Designing a minibinder against a bacterial thioredoxin domain-containing protein

A phenylalanine on a loop is the landmark of this site on the target, a bacterial thioredoxin domain-containing protein. Nearby lie leucines, a valine and the end of a helix bearing a glutamate.

The target sequence is: MKIKSILTITLAIIISNFSYAQEKTATTQQIFTKSLEQATHENKNVFIIFRASWCSNCKKMDASMNAASTKKLFNENYVIKHLVVLESKNKKHLENAGSEDFLKKYGGDKQGVPFWLIFDSNGNLLADSKMVENEFVLKEKGRNIGCPAADNEVEAFIYKLKETSNLSDIELAIIAKQFKLNNPN

The starting binder, 68 residues long, is: MSEPFSPKERQQAVREARRKLIVLVQQDPSPEARREIIQAYRQAESMTDRELRELIARAQAALERLQQ

In silico complex, binder last:
Amino acid sequence: MKIKSILTITLAIIISNFSYAQEKTATTQQIFTKSLEQATHENKNVFIIFRASWCSNCKKMDASMNAASTKKLFNENYVIKHLVVLESKNKKHLENAGSEDFLKKYGGDKQGVPFWLIFDSNGNLLADSKMVENEFVLKEKGRNIGCPAADNEVEAFIYKLKETSNLSDIELAIIAKQFKLNNPN
Amino acid sequence: MSEPFSPKERQQAVREARRKLIVLVQQDPSPEARREIIQAYRQAESMTDRELRELIARAQAALERLQQ
Repeated sequence: MKIKSILTITLAIIISNFSYAQEKTATTQQIFTKSLEQATHENKNVFIIFRASWCSNCKKMDASMNAASTKKLFNENYVIKHLVVLESKNKKHLENAGSEDFLKKYGGDKQGVPFWLIFDSNGNLLADSKMVENEFVLKEKGRNIGCPAADNEVEAFIYKLKETSNLSDIELAIIAKQFKLNNPN
Repeated sequence: MSEPFSPKERQQAVREARRKLIVLVQQDPSPEARREIIQAYRQAESMTDRELRELIARAQAALERLQQ
């Protein structure tokens, strides 16, 4: 089935112009819907990262994903979007509308940030940032990995990337090396 | 009669099967169905090519039934 309509065409034009002008004030629904559309067009999955302005580990996550060795690897395999959550009372205007409800829907509201989710282009959840000890990438129990740093956290993260992307073992090793730099020892 | 997977095709087929099983587990299956889904997920890398094709087909059919 092909979804083509006058509304779809008109909405795409409006969304394109609107997205350029509104990226920093966009609602959660706008960000997520556009991420799925982009992922469909580019044959990628969607990587959503929940963050807050006070969160130092969120900055480490962004830096590790945007390092010279890793930036292309992530951007070629994922449409990456950030949602702002958990701001203090006087900074709630920084949050994307609906972001805390979206966080709660996926069980992140008691996990801290960064909390991340990986979706397919149809909006189905494939992986989350909870720590797992086995091969299954989703588990109901487990602490939030956050920004991977410890060896077991990086190993769990790499397994989730392997299952949700086309990254090669060599590329995954490059990512693992970059994230292990976050380990304070 | 299906041809054997190349190594790259087999890796892609395992990932395809597993992604479908992940979506199925999100549909609040019975405890028994959930155990079967997780077991199939774990076993996918050790399945024969025929079993893997059958798993992909069954998982796809299950997903289509949920769409009604």

Every structure and every effect on binding described here is predicted by computation, not measured. The binder meets the target with two helices, and each round mutates the running best, which at first is the starting design.

1. What does mutating arginine 18 to lysine and isoleucine 22 to serine do to binding? On the binder's first helix, Arg18 forms a salt bridge with target Glu163, and Ile22 rests against target Leu126, Val137 and Leu138. The pair is predicted to impair binding and is dropped. No reliable bound arrangement emerges. Serine probably leaves the hydrophobic patch uncovered, though the shorter lysine may share the blame.

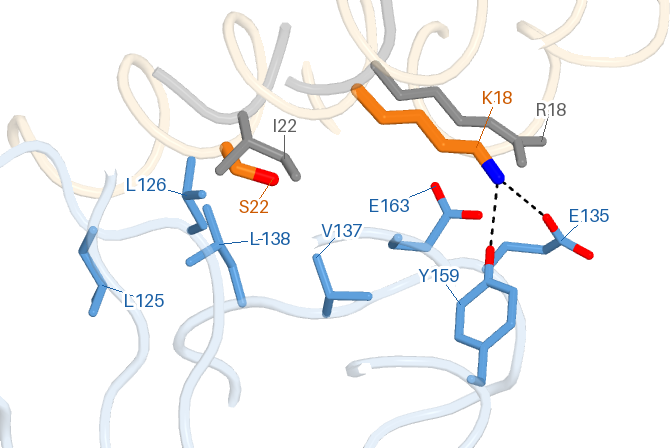
Isoleucine 22 to serine and arginine 18 to lysine, with old side chains gray, new ones orange, and target residues including Leu126, Val137, Leu138 and Glu163 blue. Throughout, dashed lines are the polar contacts of just the one model drawn; only those that persist from model to model count as bonds in the text.

2. Is isoleucine 38 to alanine expected to raise or lower affinity? Ile38, on the binder's second helix, only grazes target Phe136. The mutation is expected to lower it, so isoleucine stays. The variant cannot be placed with confidence. So slight a contact hardly explains this, but isoleucine's bulk may also brace the binder's helices.

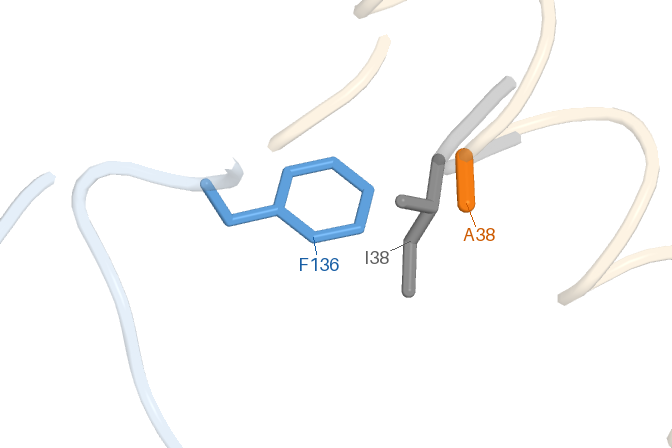
Isoleucine 38 to alanine, beside target Phe136.

3. Would arginine 15 to threonine, with isoleucine 22 to tryptophan, disrupt binding? On the binder's first helix, Arg15 hydrogen-bonds to the backbone of target Lys162 and Ser165, while Ile22 covers the hydrophobic patch. Yes, predicted binding suffers, and neither is kept. The modelled placement is uncertain. Threonine may be too short to reach the backbone, tryptophan too large for the patch, or both.

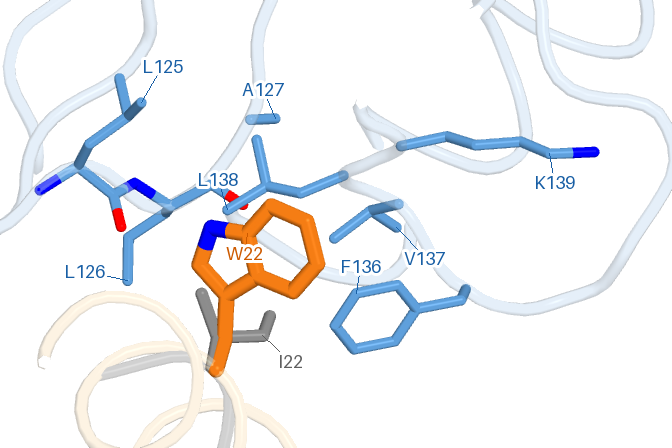
Isoleucine 22 to tryptophan, overlaid on the earlier pose, with target Leu126, Phe136, Val137 and Leu138.

4. How do arginine 15 to tyrosine and valine 23 to methionine affect binding? Binder Arg15 holds the backbone where the target helix ends, and Val23, further along the first helix, touches target Asn124. Together they impair predicted binding, so the starting design stands. No dependable complex appears. Losing arginine's hydrogen bonds is a plausible cause, although methionine's effect cannot be separated.

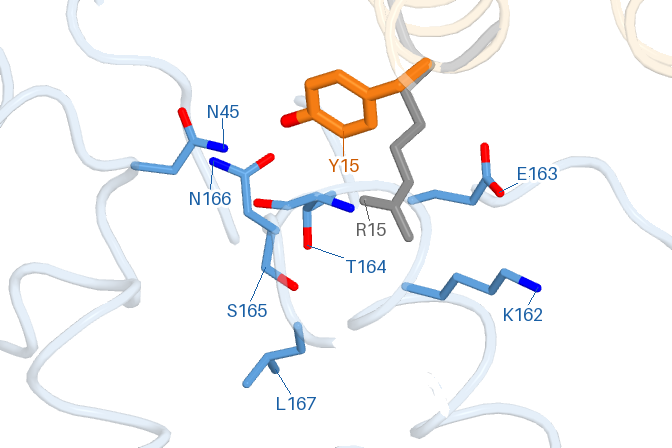
Arginine 15 to tyrosine, overlaid on the earlier pose, with target Lys162 through Leu167.

5. Should glutamine 12 to phenylalanine and glutamine 27 to arginine enhance or reduce affinity? These glutamines flank the first helix's binding face, and neither has a lasting target contact. The pair is expected to enhance it and enters the running best. Phe12 lies against target Asn166, and Arg27 hydrogen-bonds to target Asn124. Binder Arg15 also reaches the backbone of target Leu167, while binder Arg19 loses touch with target Thr164. Extending the interface at both ends probably helps, but neither mutation can be credited alone.

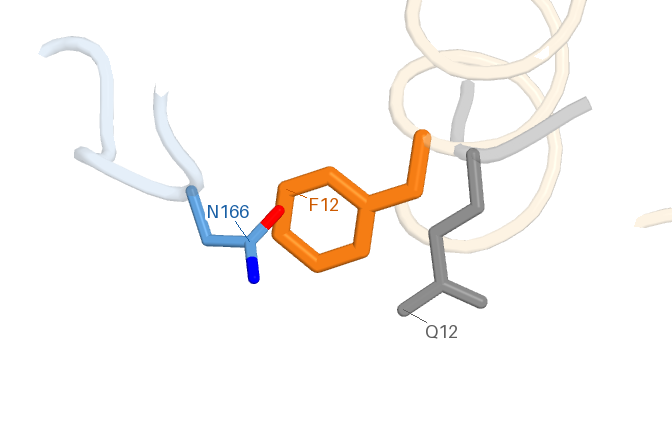
Glutamine 12 to phenylalanine, beside target Asn166.

6. Would arginine 15 to glutamine and isoleucine 22 to lysine disrupt binding? Binder Arg15 bonds to the backbone of target Lys162, Ser165 and Leu167, and leans on Lys162 despite their like charges. Binder Ile22 meets target Leu126, Phe136 and Val137. Yes, predicted binding falls sharply, and both are discarded. With no trustworthy pose to inspect, the likely costs are lost hydrogen bonds and a charge pressed into a hydrophobic patch.

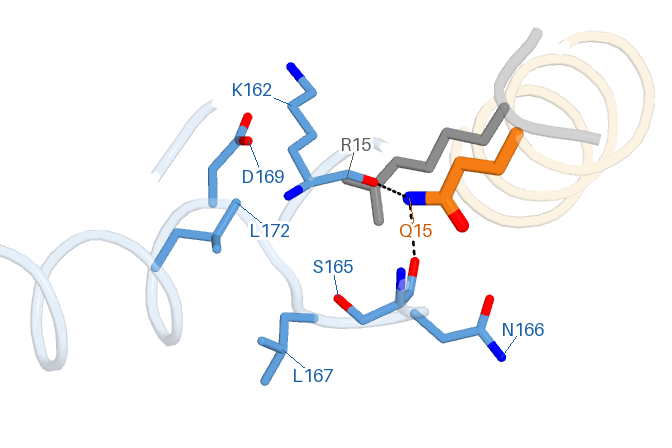
Arginine 15 to glutamine, near target Lys162, Ser165, Asn166 and Leu167.

7. What does glutamine 26 to isoleucine do to binding? Late in the binder's first helix, Gln26 touches target Leu125 and hydrogen-bonds to its backbone. The mutation greatly impairs predicted binding and is dropped. The binder's position becomes uncertain, perhaps because isoleucine's branched, nonpolar side chain cannot replace the amide's hydrogen bond.

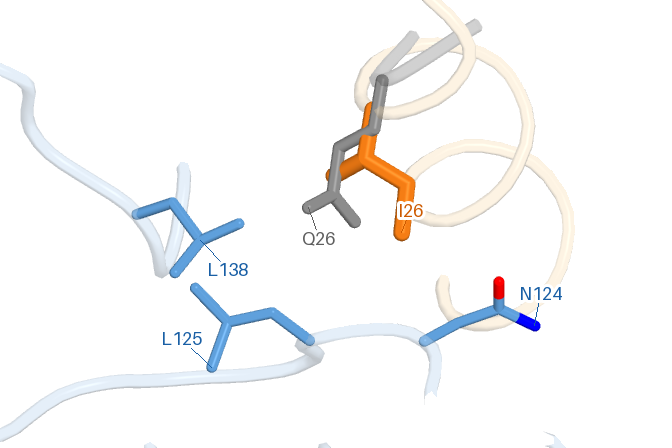
Glutamine 26 to isoleucine, overlaid on the earlier pose, with target Asn124, Leu125 and Leu138.

8. Are phenylalanine 12 to threonine and valine 25 to tryptophan expected to raise or lower affinity? On the first helix, Phe12 touches target Asn166 and Val25 touches target Phe136. They are expected to do neither, and the running best stands. Thr12 makes no lasting contact, whereas Trp25 spreads across target Phe136, Leu138, Lys139 and Glu140. Binder Gln26 and Ile38 gain packing, but hydrogen bonds to target Leu167 and Tyr159 disappear. Gains and losses may cancel.

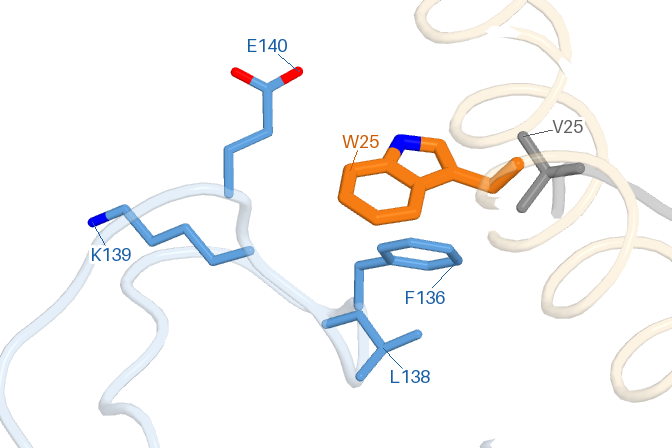
Valine 25 to tryptophan, with target Phe136, Leu138, Lys139 and Glu140.

9. Would arginine 19 to tyrosine, with valine 25 to isoleucine, disturb binding? From the first helix, Arg19 hydrogen-bonds to the backbone of target Glu163, and Val25 sits against target Phe136. Yes, modelled binding is badly disrupted, and the pair is set aside. No convincing complex forms. Losing the arginine seems the likelier cause, since position 25 can house a larger residue, but this round does not isolate it.

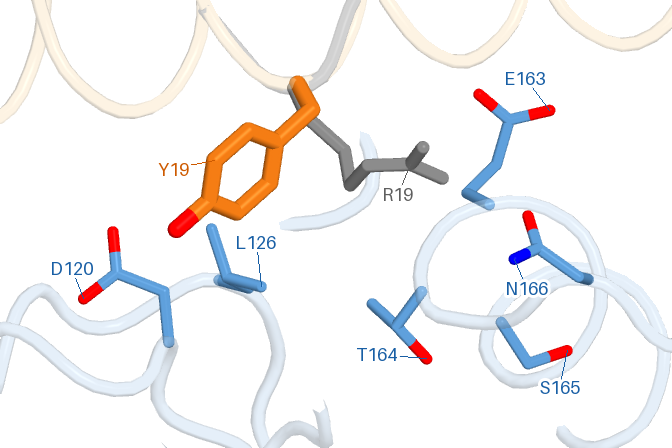
Arginine 19 to tyrosine, overlaid on the earlier pose, with target Leu126, Glu163 and Thr164.

10. What happens to binding with valine 25 to histidine and tyrosine 41 to histidine? Both old residues contact target Phe136, and Tyr41, on the second helix, hydrogen-bonds to target Tyr159. Predicted binding is greatly enhanced, and both mutations are carried forward. Each histidine touches Phe136, now joined by binder Ile38, and His41 hydrogen-bonds to target Glu163. Binder Gln26 shifts from target Leu125 to Leu138, while binder Arg15 trades its bond to target Lys162 for contact with Asn166. A snugger fit around Phe136 and the new polar partner may explain the gain.

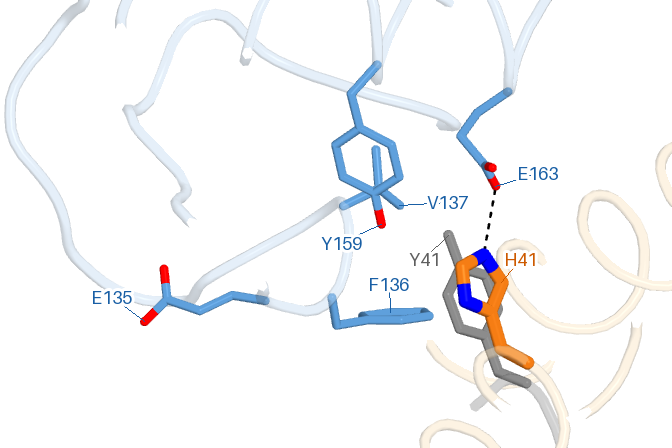
Tyrosine 41 to histidine, with target Phe136, Tyr159 and Glu163.

11. Is arginine 19 to isoleucine likely to enhance or reduce affinity? Binder Arg19 still bonds to the backbone of target Glu163. A large reduction is expected, so arginine stays. Ile19 settles against target Leu126, but that hydrophobic contact apparently cannot make up for the hydrogen bond, which fits the suspicion in round 9.

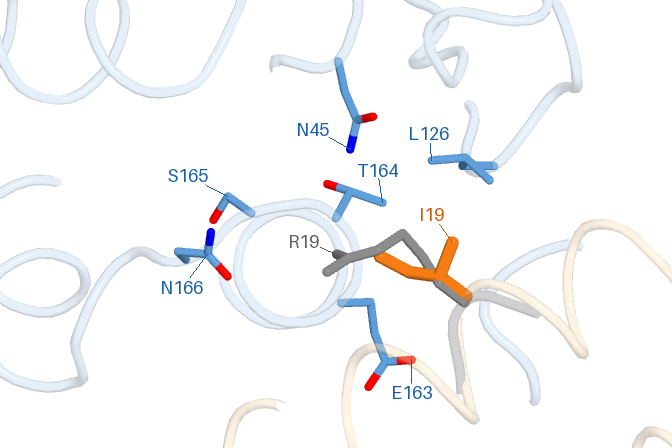
Arginine 19 to isoleucine, near target Leu126 and Glu163.

12. Would phenylalanine 12 to tyrosine disrupt binding? In the running best, Phe12 only brushes target Asn166. No, predicted binding looks undisturbed, though without a gain phenylalanine is retained. Tyr12 rests more fully on Asn166, but its hydroxyl seems to add little at this edge of the interface.

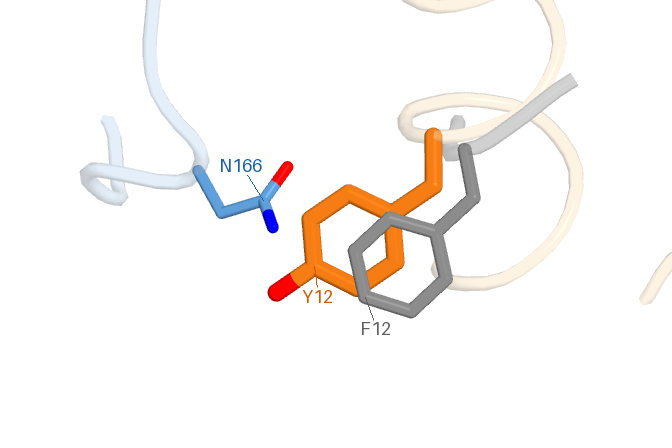
Phenylalanine 12 to tyrosine, beside target Asn166.

13. What do arginine 15 to glutamine and isoleucine 38 to valine do to binding? Binder Arg15 bonds to the backbone of target Ser165 and Leu167 and touches Asn166, while binder Ile38 meets target Phe136. They strongly impair predicted binding and are dropped. Val38 keeps its contact, but Gln15 merely skims target Lys162, Ser165 and Asn166. The missing backbone bonds are the probable cause, though the smaller valine may contribute.

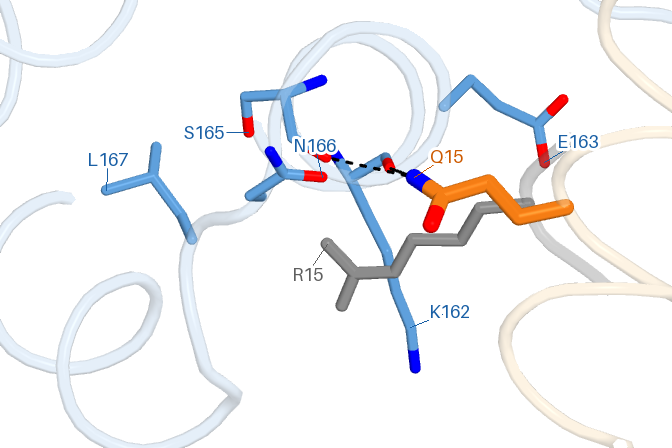
Arginine 15 to glutamine, with target Lys162, Ser165, Asn166 and Leu167.

14. Is aspartate 28 to glutamate expected to raise or lower affinity? Asp28 lies in the binder loop after the first helix, without a stable target contact. The mutation is expected to raise it and joins the running best. Glu28 has no stable contact either, yet binder Arg18 and Arg19 now press against target Glu163, and binder Ile22 reaches target Leu138. Binder Arg15 slips off target Asn166. The benefit seems indirect, and the contacts do not show how it arises.

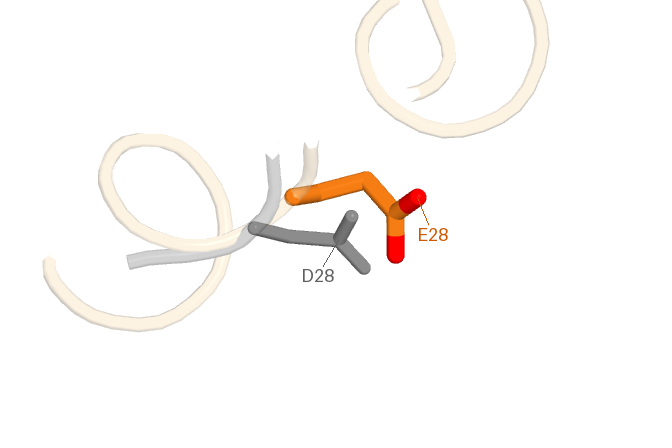
Aspartate 28 to glutamate, with no target residue near enough to draw.

15. Would mutating histidine 41 to tyrosine disrupt binding? Binder His41 touches target Phe136 and hydrogen-bonds to target Glu163. Yes, the predicted loss is large, and histidine stays. Tyr41 still meets Phe136 but bonds to target Tyr159 instead. Binder Arg18 loses its packing against Glu163, while binder Gln26 regains some with target Leu125. This lone reversal shows that His41 matters in its own right, probably because it engages the glutamate.

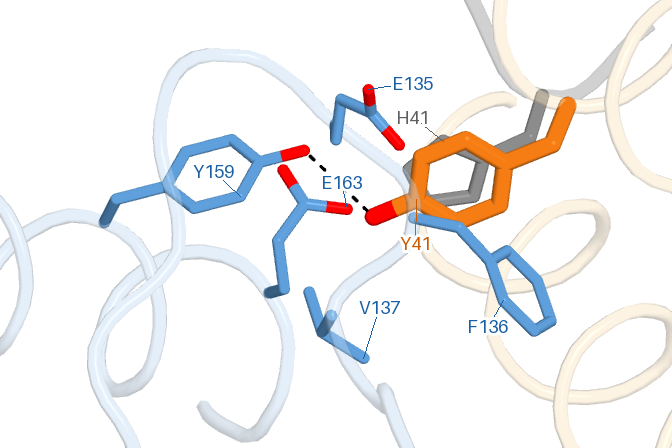
Histidine 41 to tyrosine, with target Phe136, Tyr159 and Glu163.

16. How does binding respond to phenylalanine 12 to asparagine and histidine 41 to valine? Binder Phe12 lies on target Asn166, and binder His41 links target Phe136 and Glu163. Predicted binding is severely impaired, and neither is kept. The variant has no well-defined placement. Valine offers neither a ring nor a side-chain hydrogen bond, making it the stronger suspect, though asparagine is not tested alone.

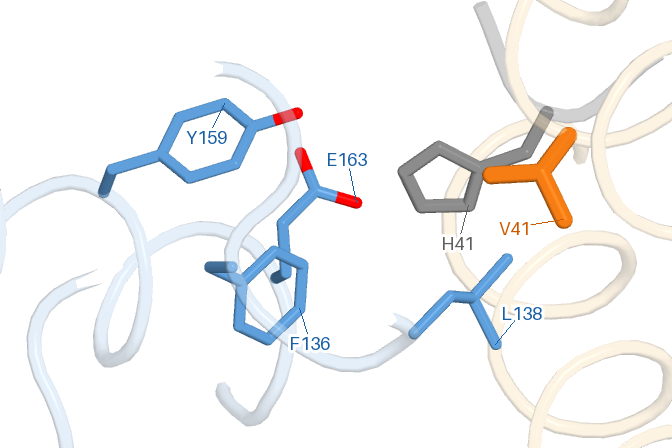
Histidine 41 to valine, with target Phe136, Leu138, Tyr159 and Glu163.

17. Should glutamine 26 to valine enhance or reduce affinity? Binder Gln26 bonds to the backbone of target Leu125 and lies against target Leu138. The mutation is expected to reduce it, so glutamine remains. Val26 makes only glancing contact with those leucines. As with isoleucine in round 7, a branched hydrophobic residue seems a poor substitute for a long polar one.

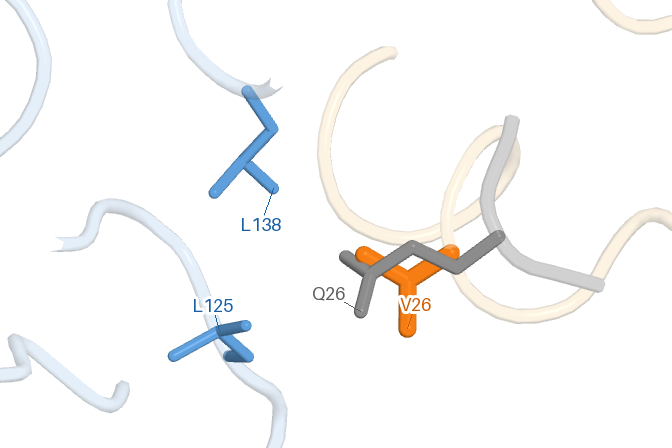
Glutamine 26 to valine, with target Leu125 and Leu138.

The overall best comes from round 14 and is predicted to bind far better than the start, with a confidently modelled interface. It carries glutamine 12 to phenylalanine, valine 25 to histidine, glutamine 27 to arginine, aspartate 28 to glutamate and tyrosine 41 to histidine.

Its sequence is: MSEPFSPKERQFAVREARRKLIVLHQREPSPEARREIIQAHRQAESMTDRELRELIARAQAALERLQQ

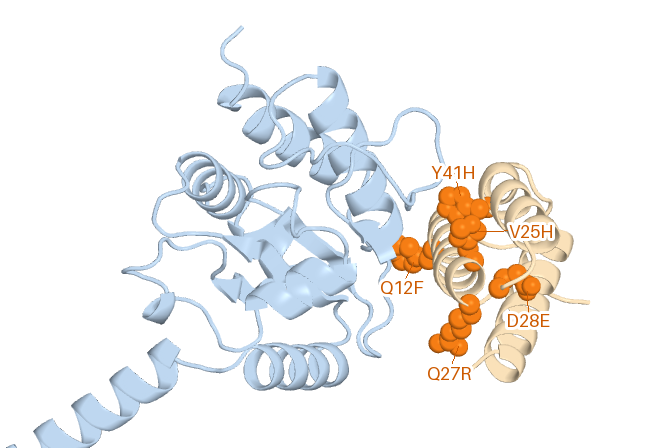
The final complex, with the target pale blue, the binder pale orange and side chains that differ from the start as orange spheres.

What does this target want from a binder? The predictions favor long hydrogen-bond donors that reach its backbone: binder Arg15 for target Ser165 and Leu167, Arg19 for target Glu163, and Gln26 for target Leu125. They also favor binder Ile22 on the hydrophobic patch, with His25, Ile38 and His41 gathered around target Phe136. Binder His41 and Arg18 together engage target Glu163.

At the binder's edges, the predictions accept phenylalanine or tyrosine at 12, support Val23 and Arg27 beside target Asn124, and prefer glutamate at 28. The evidence for positions 15, 18, 22, 23, 25 and 27 comes only from paired mutations, so it is less certain. The predictions argue against replacing the backbone-binding arginines, and against serine, lysine or tryptophan at 22, branched hydrophobic residues at 26, alanine at 38, and tyrosine or valine at 41.